Side-chain chemistry at an antibody interface with HypA

The site on the bacterial hydrogenase maturation factor HypA posed a problem of mixed chemistry. Its helices presented nonpolar side chains beside acidic ones, and an adjoining loop offered polar backbone groups. An antibody Fv had to cover the greasy surface without stranding the polar groups away from water or a hydrogen-bonding partner. All structures and binding outcomes described here were predicted by computation, not measured.

The target sequence was: MHELSITGQLLDITLEHAEKAMASRVLKVNLVIGDLTGFSEESIKFYFDILSEGTKANKALLYVTRVPVLVRCGQCRTEFTPGDRTWRCPLCEGAFDEIVKGREFYVESIEVE

The starting Fv was: VH: QVQLQESGPGLVKPSETLSLTCTVSGFPVSLNFLHWVRQAPGKGLEWLGVIYIGGSTDYNTPFTSRLTISVDTSKNQFSLKLSSVTAADTAVYYCARRYGPMLTHWGQGTLVTVSS VL: EIVLTQSPDFQSVTPKEKVTITCRASQSVFLKLHWYQQKPDQSPKLLIKHVELLESGIPSRFSGSGSGTDFTLTINSLEAEDAATYYCQQTYSSPWTFGQGTKLEIK

Predicted structure:
Amino acid sequence: MHELSITGQLLDITLEHAEKAMASRVLKVNLVIGDLTGFSEESIKFYFDILSEGTKANKALLYVTRVPVLVRCGQCRTEFTPGDRTWRCPLCEGAFDEIVKGREFYVESIEVE
Amino acid sequence: QVQLQESGPGLVKPSETLSLTCTVSGFPVSLNFLHWVRQAPGKGLEWLGVIYIGGSTDYNTPFTSRLTISVDTSKNQFSLKLSSVTAADTAVYYCARRYGPMLTHWGQGTLVTVSS
Amino acid sequence: EIVLTQSPDFQSVTPKEKVTITCRASQSVFLKLHWYQQKPDQSPKLLIKHVELLESGIPSRFSGSGSGTDFTLTINSLEAEDAATYYCQQTYSSPWTFGQGTKLEIK
């Protein structure tokens, strides 16, 4: 997934919220990013600063909350966060069959004036 | 529903002031960046200027001494005045709203002819 | 002031062909290069923002590319309704400027 494209969508959503709020300026964007998305926080902040110039969101602070990967074992149904070395269930060593958390990408809130 | 509509005289005499009004609906003029763009017959687009939230303006270099862009919040309108016009100012004049860094919502345009 | 020079000025094209329009900036405009379509007797319409990002509601046959000073608008399978004049625009620095336009006509 290309960070330029997803950051363009982030800016569009931010500006839509600002319009609905009758805001003159966006001060802060609270963004939730799942770890499984692979998006670089640094890259998103870099593109956001470029794309937001000349908009209500110019110089808005982008605060990112990361959501760790949570998967469900296909055998014993235990939910676990994969480790560096294995994506196998820590109880039964079964493979996961569902991603429960870690794919999030959304604007949680904005602060405006 | 966002709409912009230009209005004003279609004919202006040389040396006089061209005056246009953009009437908008669907958004408040006081909370938006508002632009004027013109297009001479058979020619390309020329950016004239912008009025920012808060009322400051930025005009294209050839127009800095002749152009005034202003807002009327009570009527939800913004306007263009271009003084000392010549035949070179004959064009279709568009009002436009900046959404993000681009001009996304445009009026239909109004032709203004400068002629004796 | 940043000058945008489009090429070609005019092109007569056959439906379903691929069309390429170029825009060259007199200095880098970074990602602040956008494309508009203007049909006869109509207001300009935003097609592509920030070099390559397609505006909502624009058909996928339109695409943009480029970097630095050299940018391209591509129509991958021209349709009759695409007969229009196309403008690039920069918003990197004031004054905002447009290219001189590229007129596409159907053969």
């Amino acid at each position: 997934m290309h960070e330029l494209s997803i950051t363009g969508q982030l800016l569009d959503i931010t500006l839509e919220h600002a319009e609905k709020a009758m805001a003159s300026r966006v001060l802060k964007v609270n963004l939730v990013i799942g770890d499984l998305t692979g998006f670089s926080e640094e890259s998103i902040k870099f593109y956001f600063d470029i794309l937001s110039e000349g908009t209500k969101a110019n110089k808005a602070l982008l605060y990112v909350t990361r959501v760790p990967v949570l998967v469900r074992c296909g055998q014993c149904r235990t939910e676990f966060t994969p480790g560096d070395r294995t994506w196998r269930c820590p109880l039964c060593e079964g493979a996961f069959d569902e991603i429960v958390k870690g794919r999030e990408f959304y604007v949680e809130s904005i602060e405006v004036e | 529903q966002v709409q912009l509509q230009e209005s004003g005289p279609g004919l202006v005499k040389p040396s006089e002031t061209l005056s246009l009004t953009c009437t908008v609906s669907g958004f408040p003029v006081s909370l938006n960046f508002l632009h004027w763009v013109r297009q001479a017959p058979g020619k390309g687009l020329e950016w004239l200027g912008v009025i920012y939230i808060g009322g400051s303006t930025d005009y294209n270099t050839p127009f800095t001494s002749r152009l005034t862009i202003s807002v009327d919040t009570s009527k939800n309108q913004f306007s263009l005045k271009l003084s000392s016009v010549t035949a070179a100012d004959t064009a279709v004049y568009y009002c436009a709203r900046r959404y993000g860094p681009m001009l996304t919502h445009w009026g239909q345009g109004t032709l203004v002819t400068v002629s004796s | 002031e940043i000058v945008l020079t489009q090429s070609p000025d005019f092109q007569s094209v056959t439906p379903k062909e691929k069309v390429t329009i170029t825009c060259r900036a007199s200095q880098s405009v970074f990602l602040k290069l956008h494309w508009y379509q203007q049909k006869p007797d109509q207001s300009p319409k935003l097609l592509i923002k920030h070099v390559e990002l397609l505006e909502s509601g624009i058909p996928s046959r339109f695409s943009g590319s480029g970097s630095g000073t050299d940018f391209t608008l591509t129509i991958n399978s021209l349709e009759a309704e695409d007969a229009a004049t196309y403008y690039c625009q920069q918003t990197y620095s004031s004054p905002w400027t447009f290219g001189q336009g590229t007129k596409l006509e159907i053969k």

Residues were numbered sequentially along each chain, not by an antibody convention, and binder residues carry the label VH or VL. Each candidate was made from, and compared with, the best design up to that point, called the parent sequence.

The first candidate carried VL L53K, in CDR-L2, where the leucine had packed against target Ser5. What happened to predicted binding was that it fell sharply. No reliable bound structure emerged, so the lysine's contacts were unknown. A plausible reading was that a flexible, charged side chain made a poor replacement for nonpolar packing at the start of the target's first helix.

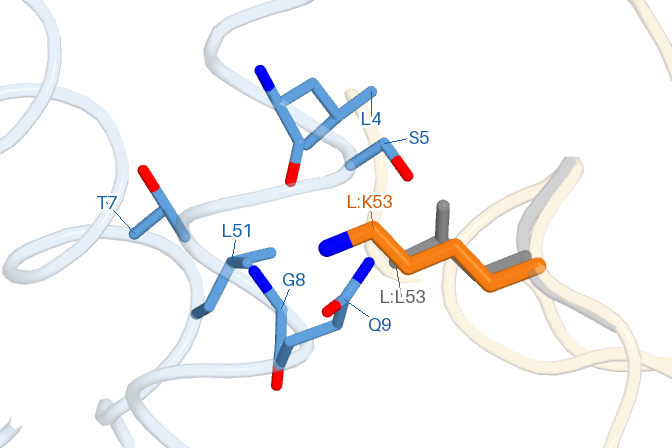
VL L53K is overlaid on the parent pose near target Leu4, Ser5 and Gly8, with the old side chain gray, the new one orange and target residues blue. Each close-up shows one of several predicted models, with close polar atoms joined by dashes; only those that persist from model to model count as bonds in the text.

The substitution VH F33V changed a CDR-H1 phenylalanine that had rested on target Thr55. In terms of binding the target, it was predicted to make the Fv far inferior to the parent sequence. The complex could not be modelled with confidence. Valine kept the nonpolar character, so the missing feature was probably the reach or flat face of the ring.

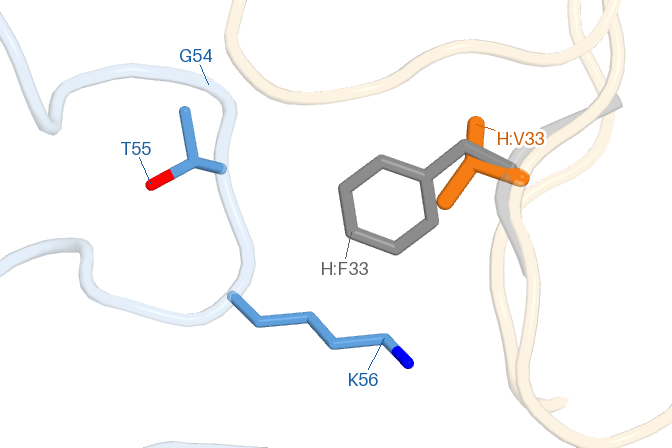
VH F33V is overlaid on the parent pose beside target Gly54, Thr55 and Lys56.

In CDR-H3, VH G100D replaced a glycine that had only grazed target Leu15, Gly54 and Thr55. When it came to this candidate, computed binding got much worse, and no dependable pose was found. Glycine can fit tight spaces and adopt backbone angles that strain other residues, and either property might have been needed here.

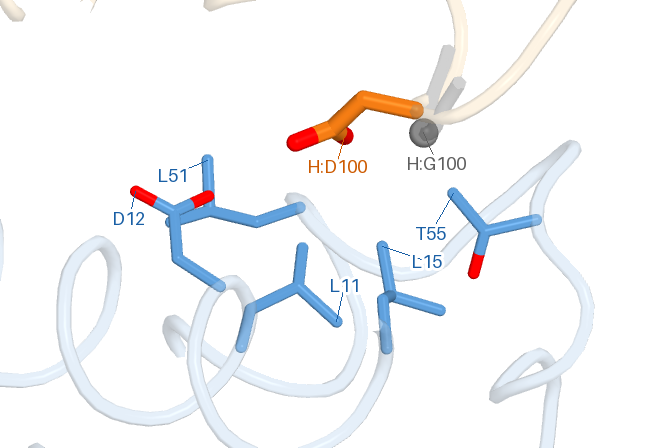
VH G100D is shown with target Leu11, Asp12, Leu15, Leu51 and Thr55.

Next door, VH Y99F removed the hydroxyl from a tyrosine that had packed against target Leu15 and Glu19 and hydrogen-bonded to the backbone of Glu16. Engineered into the parent sequence, it tightened predicted binding. The phenylalanine lay against target Leu15 and Glu16. A hydrogen bond must repay the cost of stripping water from its partners, and the ring perhaps settled better without that constraint. VH Y99F was carried forward.

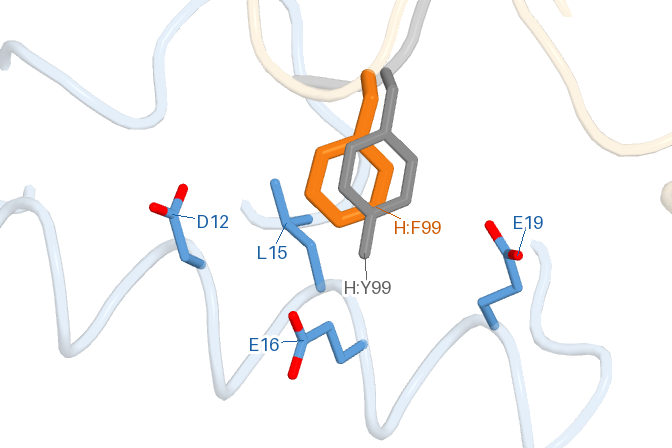
VH Y99F is shown with target Asp12, Leu15, Glu16 and Glu19.

VL L53A shortened the CDR-L2 leucine, which in the new parent sequence touched both Leu4 and Ser5 of the target. Relative to that parent, the candidate was expected to bind far worse. Alanine made no lasting contact with the target. Because no charge had been introduced, the result suggested that the leucine's packing mattered in its own right.

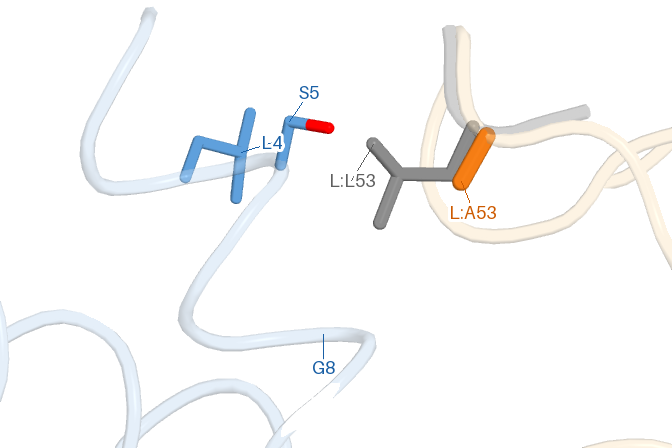
VL L53A appears beside target Leu4, Ser5 and Gly8.

In CDR-L1, VL F30I replaced a phenylalanine that had no consistent target contact in the parent sequence. What happened to modelled binding was that it went up. The isoleucine brushed target Ile50, and neighbouring VL Leu31 gained packing against target Leu51. The benefit may therefore have been indirect, with a smaller side chain letting the loop sit better on the nonpolar patch. VL F30I joined VH Y99F in the parent sequence.

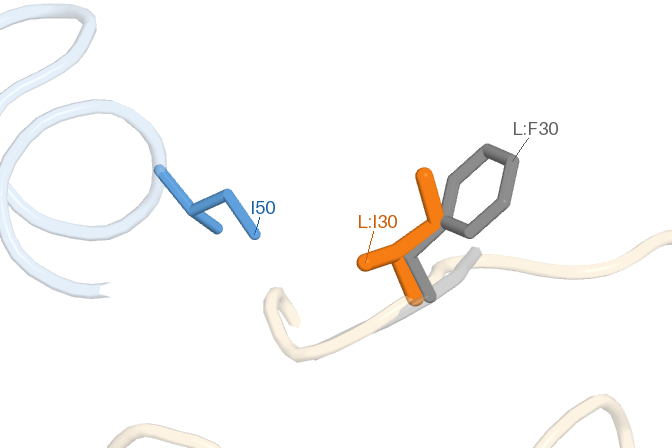
VL F30I appears beside target Ile50.

VL P95T altered a CDR-L3 proline that made no persistent contact with HypA. In terms of predicted binding, it left the Fv about on par with the parent sequence. The threonine did not engage the target either. Elsewhere, VH Pro101 gained packing on target Thr55 while VL Leu31 lost it on target Leu51, shifts that may have offset each other. The substitution was not kept.

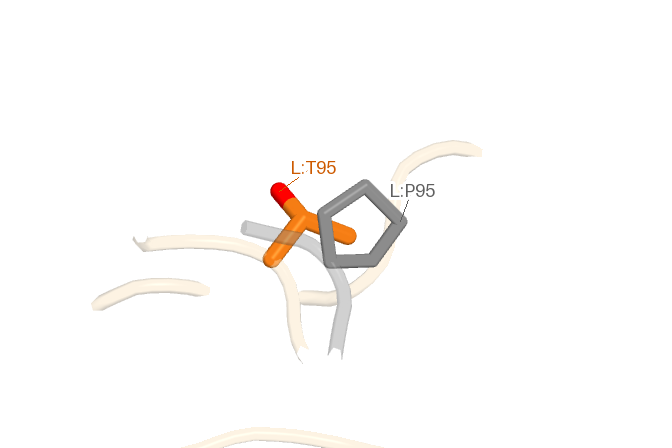
VL P95T is shown with no target residue close enough to draw.

VH P101T made the same exchange in CDR-H3, where the proline had lightly touched target Leu51, Glu53 and Thr55. When it came to this position, predicted binding got better. The threonine packed against target Gly54, and VH Phe99 added contact with target Asp12. VL Lys32 gained hydrogen bonds to the backbone of target Leu51 and Glu53, giving up its packing on Ile50 and its salt bridge to Glu53. Releasing the proline's rigid ring probably let both chains adjust against the target. VH P101T was carried forward.

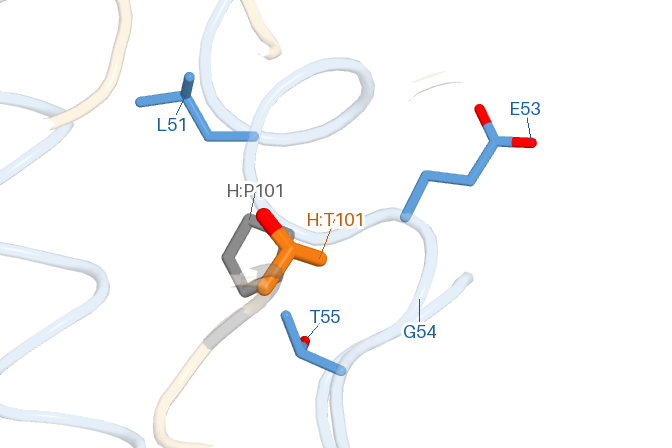
VH P101T is shown with target Leu51, Glu53, Gly54 and Thr55.

VL L31I changed a CDR-L1 leucine nestled among target Leu4, Tyr47, Ile50 and Leu51. Engineered into the parent sequence, it loosened computed binding. Isoleucine touched the same residues, and VL Lys32 regained packing on target Ile50, so the contacts did not explain the decline. Branching nearer the backbone may simply have given a poorer fit.

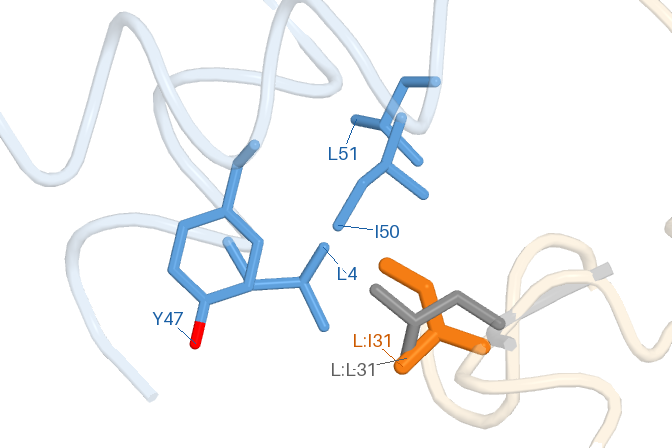
VL L31I is shown among target Leu4, Tyr47, Ile50 and Leu51.

VL H50W enlarged a CDR-L2 histidine that had leaned on target Leu51. Relative to the parent sequence, this candidate was predicted to bind much worse. Tryptophan kept that contact and also reached target Gly8 and Leu11, but VL Lys32 lost its hydrogen bond to the backbone of target Leu51. The bulky ring possibly crowded the interface, touching more surface while disturbing a polar interaction nearby.

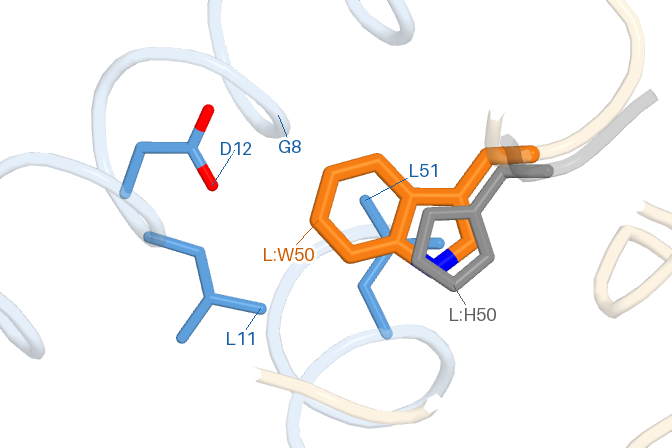
VL H50W is shown with target Gly8, Leu11, Asp12 and Leu51.

VH F33S put a small polar residue in place of the ring lying on target Thr55. What happened to predicted binding was that it went down. Serine held no regular contact with the target, which again pointed to a need for the ring's reach. The contacts did not reveal why serine cost less than valine had, although the two were tested in different parent sequences.

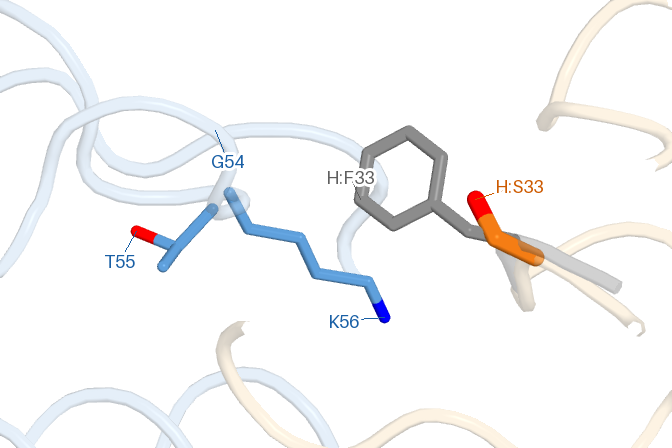
VH F33S appears beside target Gly54, Thr55 and Lys56.

VH G100L added a nonpolar side chain to the glycine that skimmed target Leu15, Gly54 and Thr55. In terms of modelled binding, it made the Fv far inferior to the parent sequence. As with aspartate, the binder could not be placed reliably. Similar results from charged and greasy replacements implied a restriction on space or backbone shape more than on polarity.

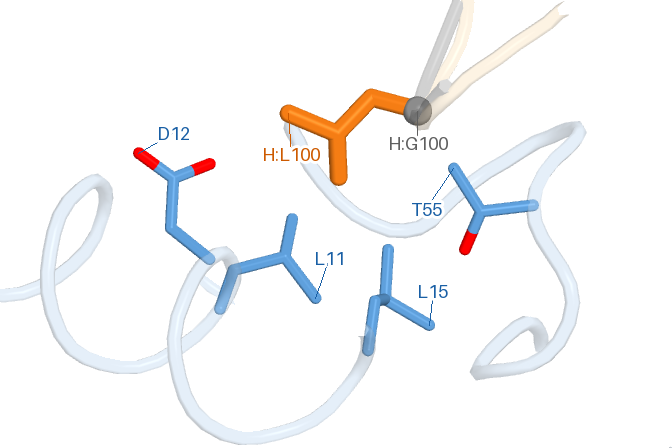
VH G100L is shown with target Leu11, Asp12, Leu15 and Thr55.

VL L31W placed a large aromatic group where leucine had contacted target Leu4, Tyr47, Ile50 and Leu51. When it came to this substitution, expected binding got worse. Tryptophan reached target Phe46 and kept the other contacts except Leu51. The broad, rigid ring apparently matched the patch less well than leucine's forked tip.

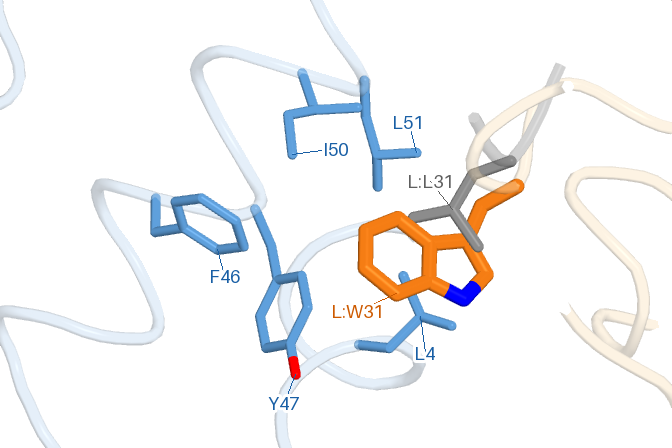
VL L31W is shown among target Leu4, Phe46, Tyr47, Ile50 and Leu51.

VH F99I replaced the CDR-H3 ring that spanned target Asp12, Leu15 and Glu16. Built into the parent sequence, it weakened predicted binding. Isoleucine managed only a glancing contact with target Leu15. Tyrosine and phenylalanine had both bridged neighbouring turns of this helix, and a shorter, branched side chain presumably could not.

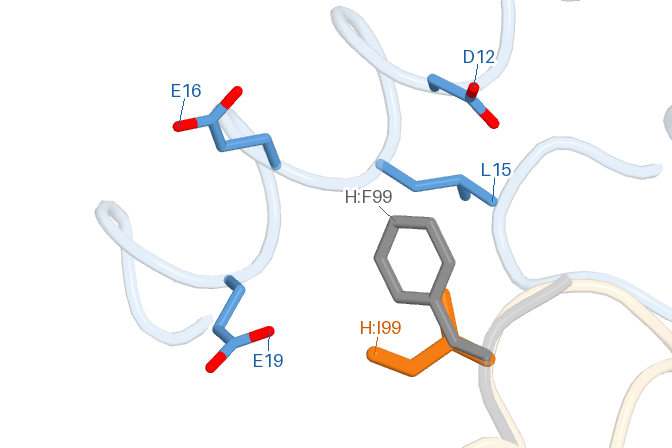
VH F99I is shown with target Asp12, Leu15, Glu16 and Glu19.

VL L31F exchanged the leucine lying against target Leu4, Tyr47, Ile50 and Leu51 for phenylalanine. Relative to the parent sequence, the candidate was computed to bind worse. The ring retained only target Leu4 and Tyr47. VL Lys32 picked up target Ile50, while VL Leu53 left target Ser5 and touched Gly8 and Gln9. These changes suggested that accommodating the ring had nudged VL out of its former position.

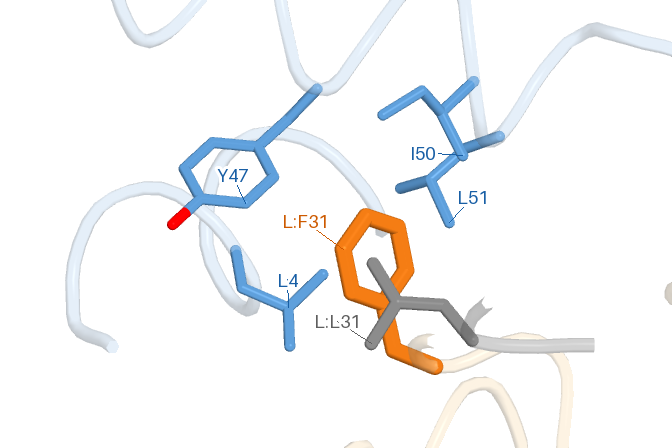
VL L31F appears among target Leu4, Tyr47, Ile50 and Leu51.

VL L53D introduced a carboxylate where leucine had covered target Leu4 and Ser5. What happened to computed binding was that it dropped steeply. Aspartate formed a hydrogen bond to target Ser5 but lost the packing. Taken with lysine and alanine, it indicated that this position probably needed nonpolar bulk, which the new hydrogen bond could not replace.

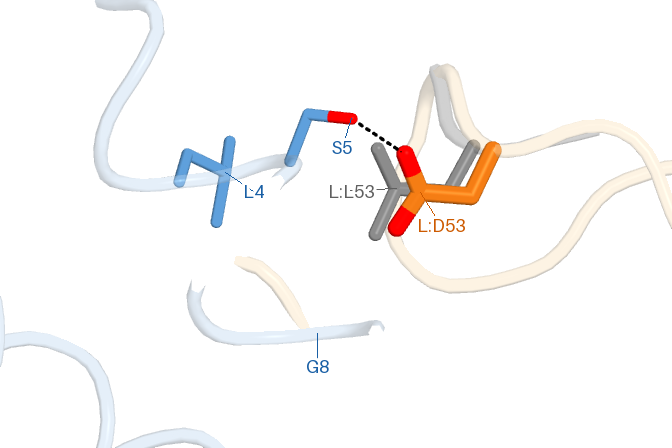
VL L53D appears beside target Leu4, Ser5 and Gly8.

VL L31N substituted an amide of roughly similar size for the leucine amid target Leu4, Tyr47, Ile50 and Leu51. In terms of predicted binding, it left the Fv far inferior to the parent sequence. Asparagine kept only target Leu4. VH Phe99, VL His50 and VL Glu52 lost their packing on target Asp12, Leu51 and Leu4, respectively, while VH Phe33, VH Ile53 and VL Ile30 gained contacts with target Lys56, Ser24 and Leu4. A polar group on this greasy patch seemed to unsettle the whole interface.

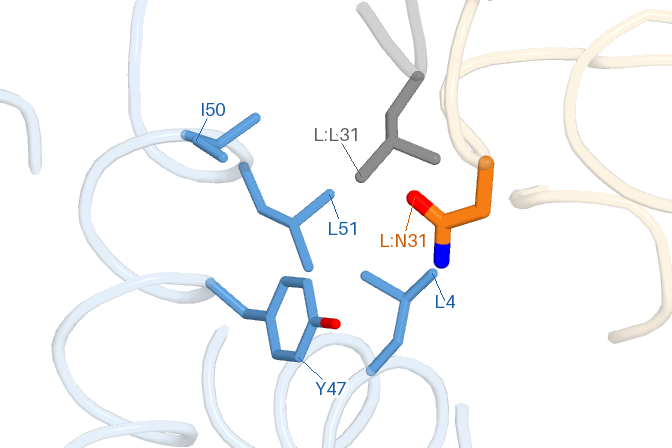
VL L31N is shown with target Leu4, Tyr47, Ile50 and Leu51.

The best design overall combined VH Y99F/P101T with VL F30I. It had a confidently modelled interface and was predicted to bind far better than the starting Fv.

Its sequence was: VH: QVQLQESGPGLVKPSETLSLTCTVSGFPVSLNFLHWVRQAPGKGLEWLGVIYIGGSTDYNTPFTSRLTISVDTSKNQFSLKLSSVTAADTAVYYCARRFGTMLTHWGQGTLVTVSS VL: EIVLTQSPDFQSVTPKEKVTITCRASQSVILKLHWYQQKPDQSPKLLIKHVELLESGIPSRFSGSGSGTDFTLTINSLEAEDAATYYCQQTYSSPWTFGQGTKLEIK

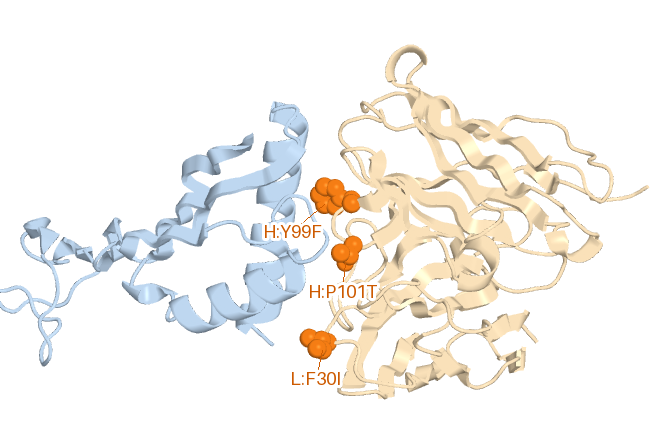
The whole final complex is shown with the target pale blue, the binder pale orange and the side chains that differ from the start as orange spheres.

On the VL side, the predictions favored medium-sized aliphatic side chains against the patch formed by target Leu4, Tyr47, Ile50 and Leu51. Leucine was preferred at VL 31 over its isomer, over aromatic rings and especially over an amide, and at VL 53 over small or charged residues. Isoleucine was preferred to phenylalanine at VL 30, and histidine to tryptophan at VL 50.

On the VH side, they favored phenylalanine at position 33 against target Thr55 and at position 99 across the first helix, followed by glycine at 100 and threonine instead of proline at 101. The modelled interface also held salt bridges from VH Arg97 to target Glu19 and from VL Lys49 to target Asp12, with VH Arg98 and VL Lys32 hydrogen-bonding to the target backbone, although none of these residues was varied. The changes to avoid, by these predictions, were putting polar groups on the nonpolar patch, trimming the VH rings, giving VH Gly100 a side chain, and adding bulk at VL 31 or VL 50.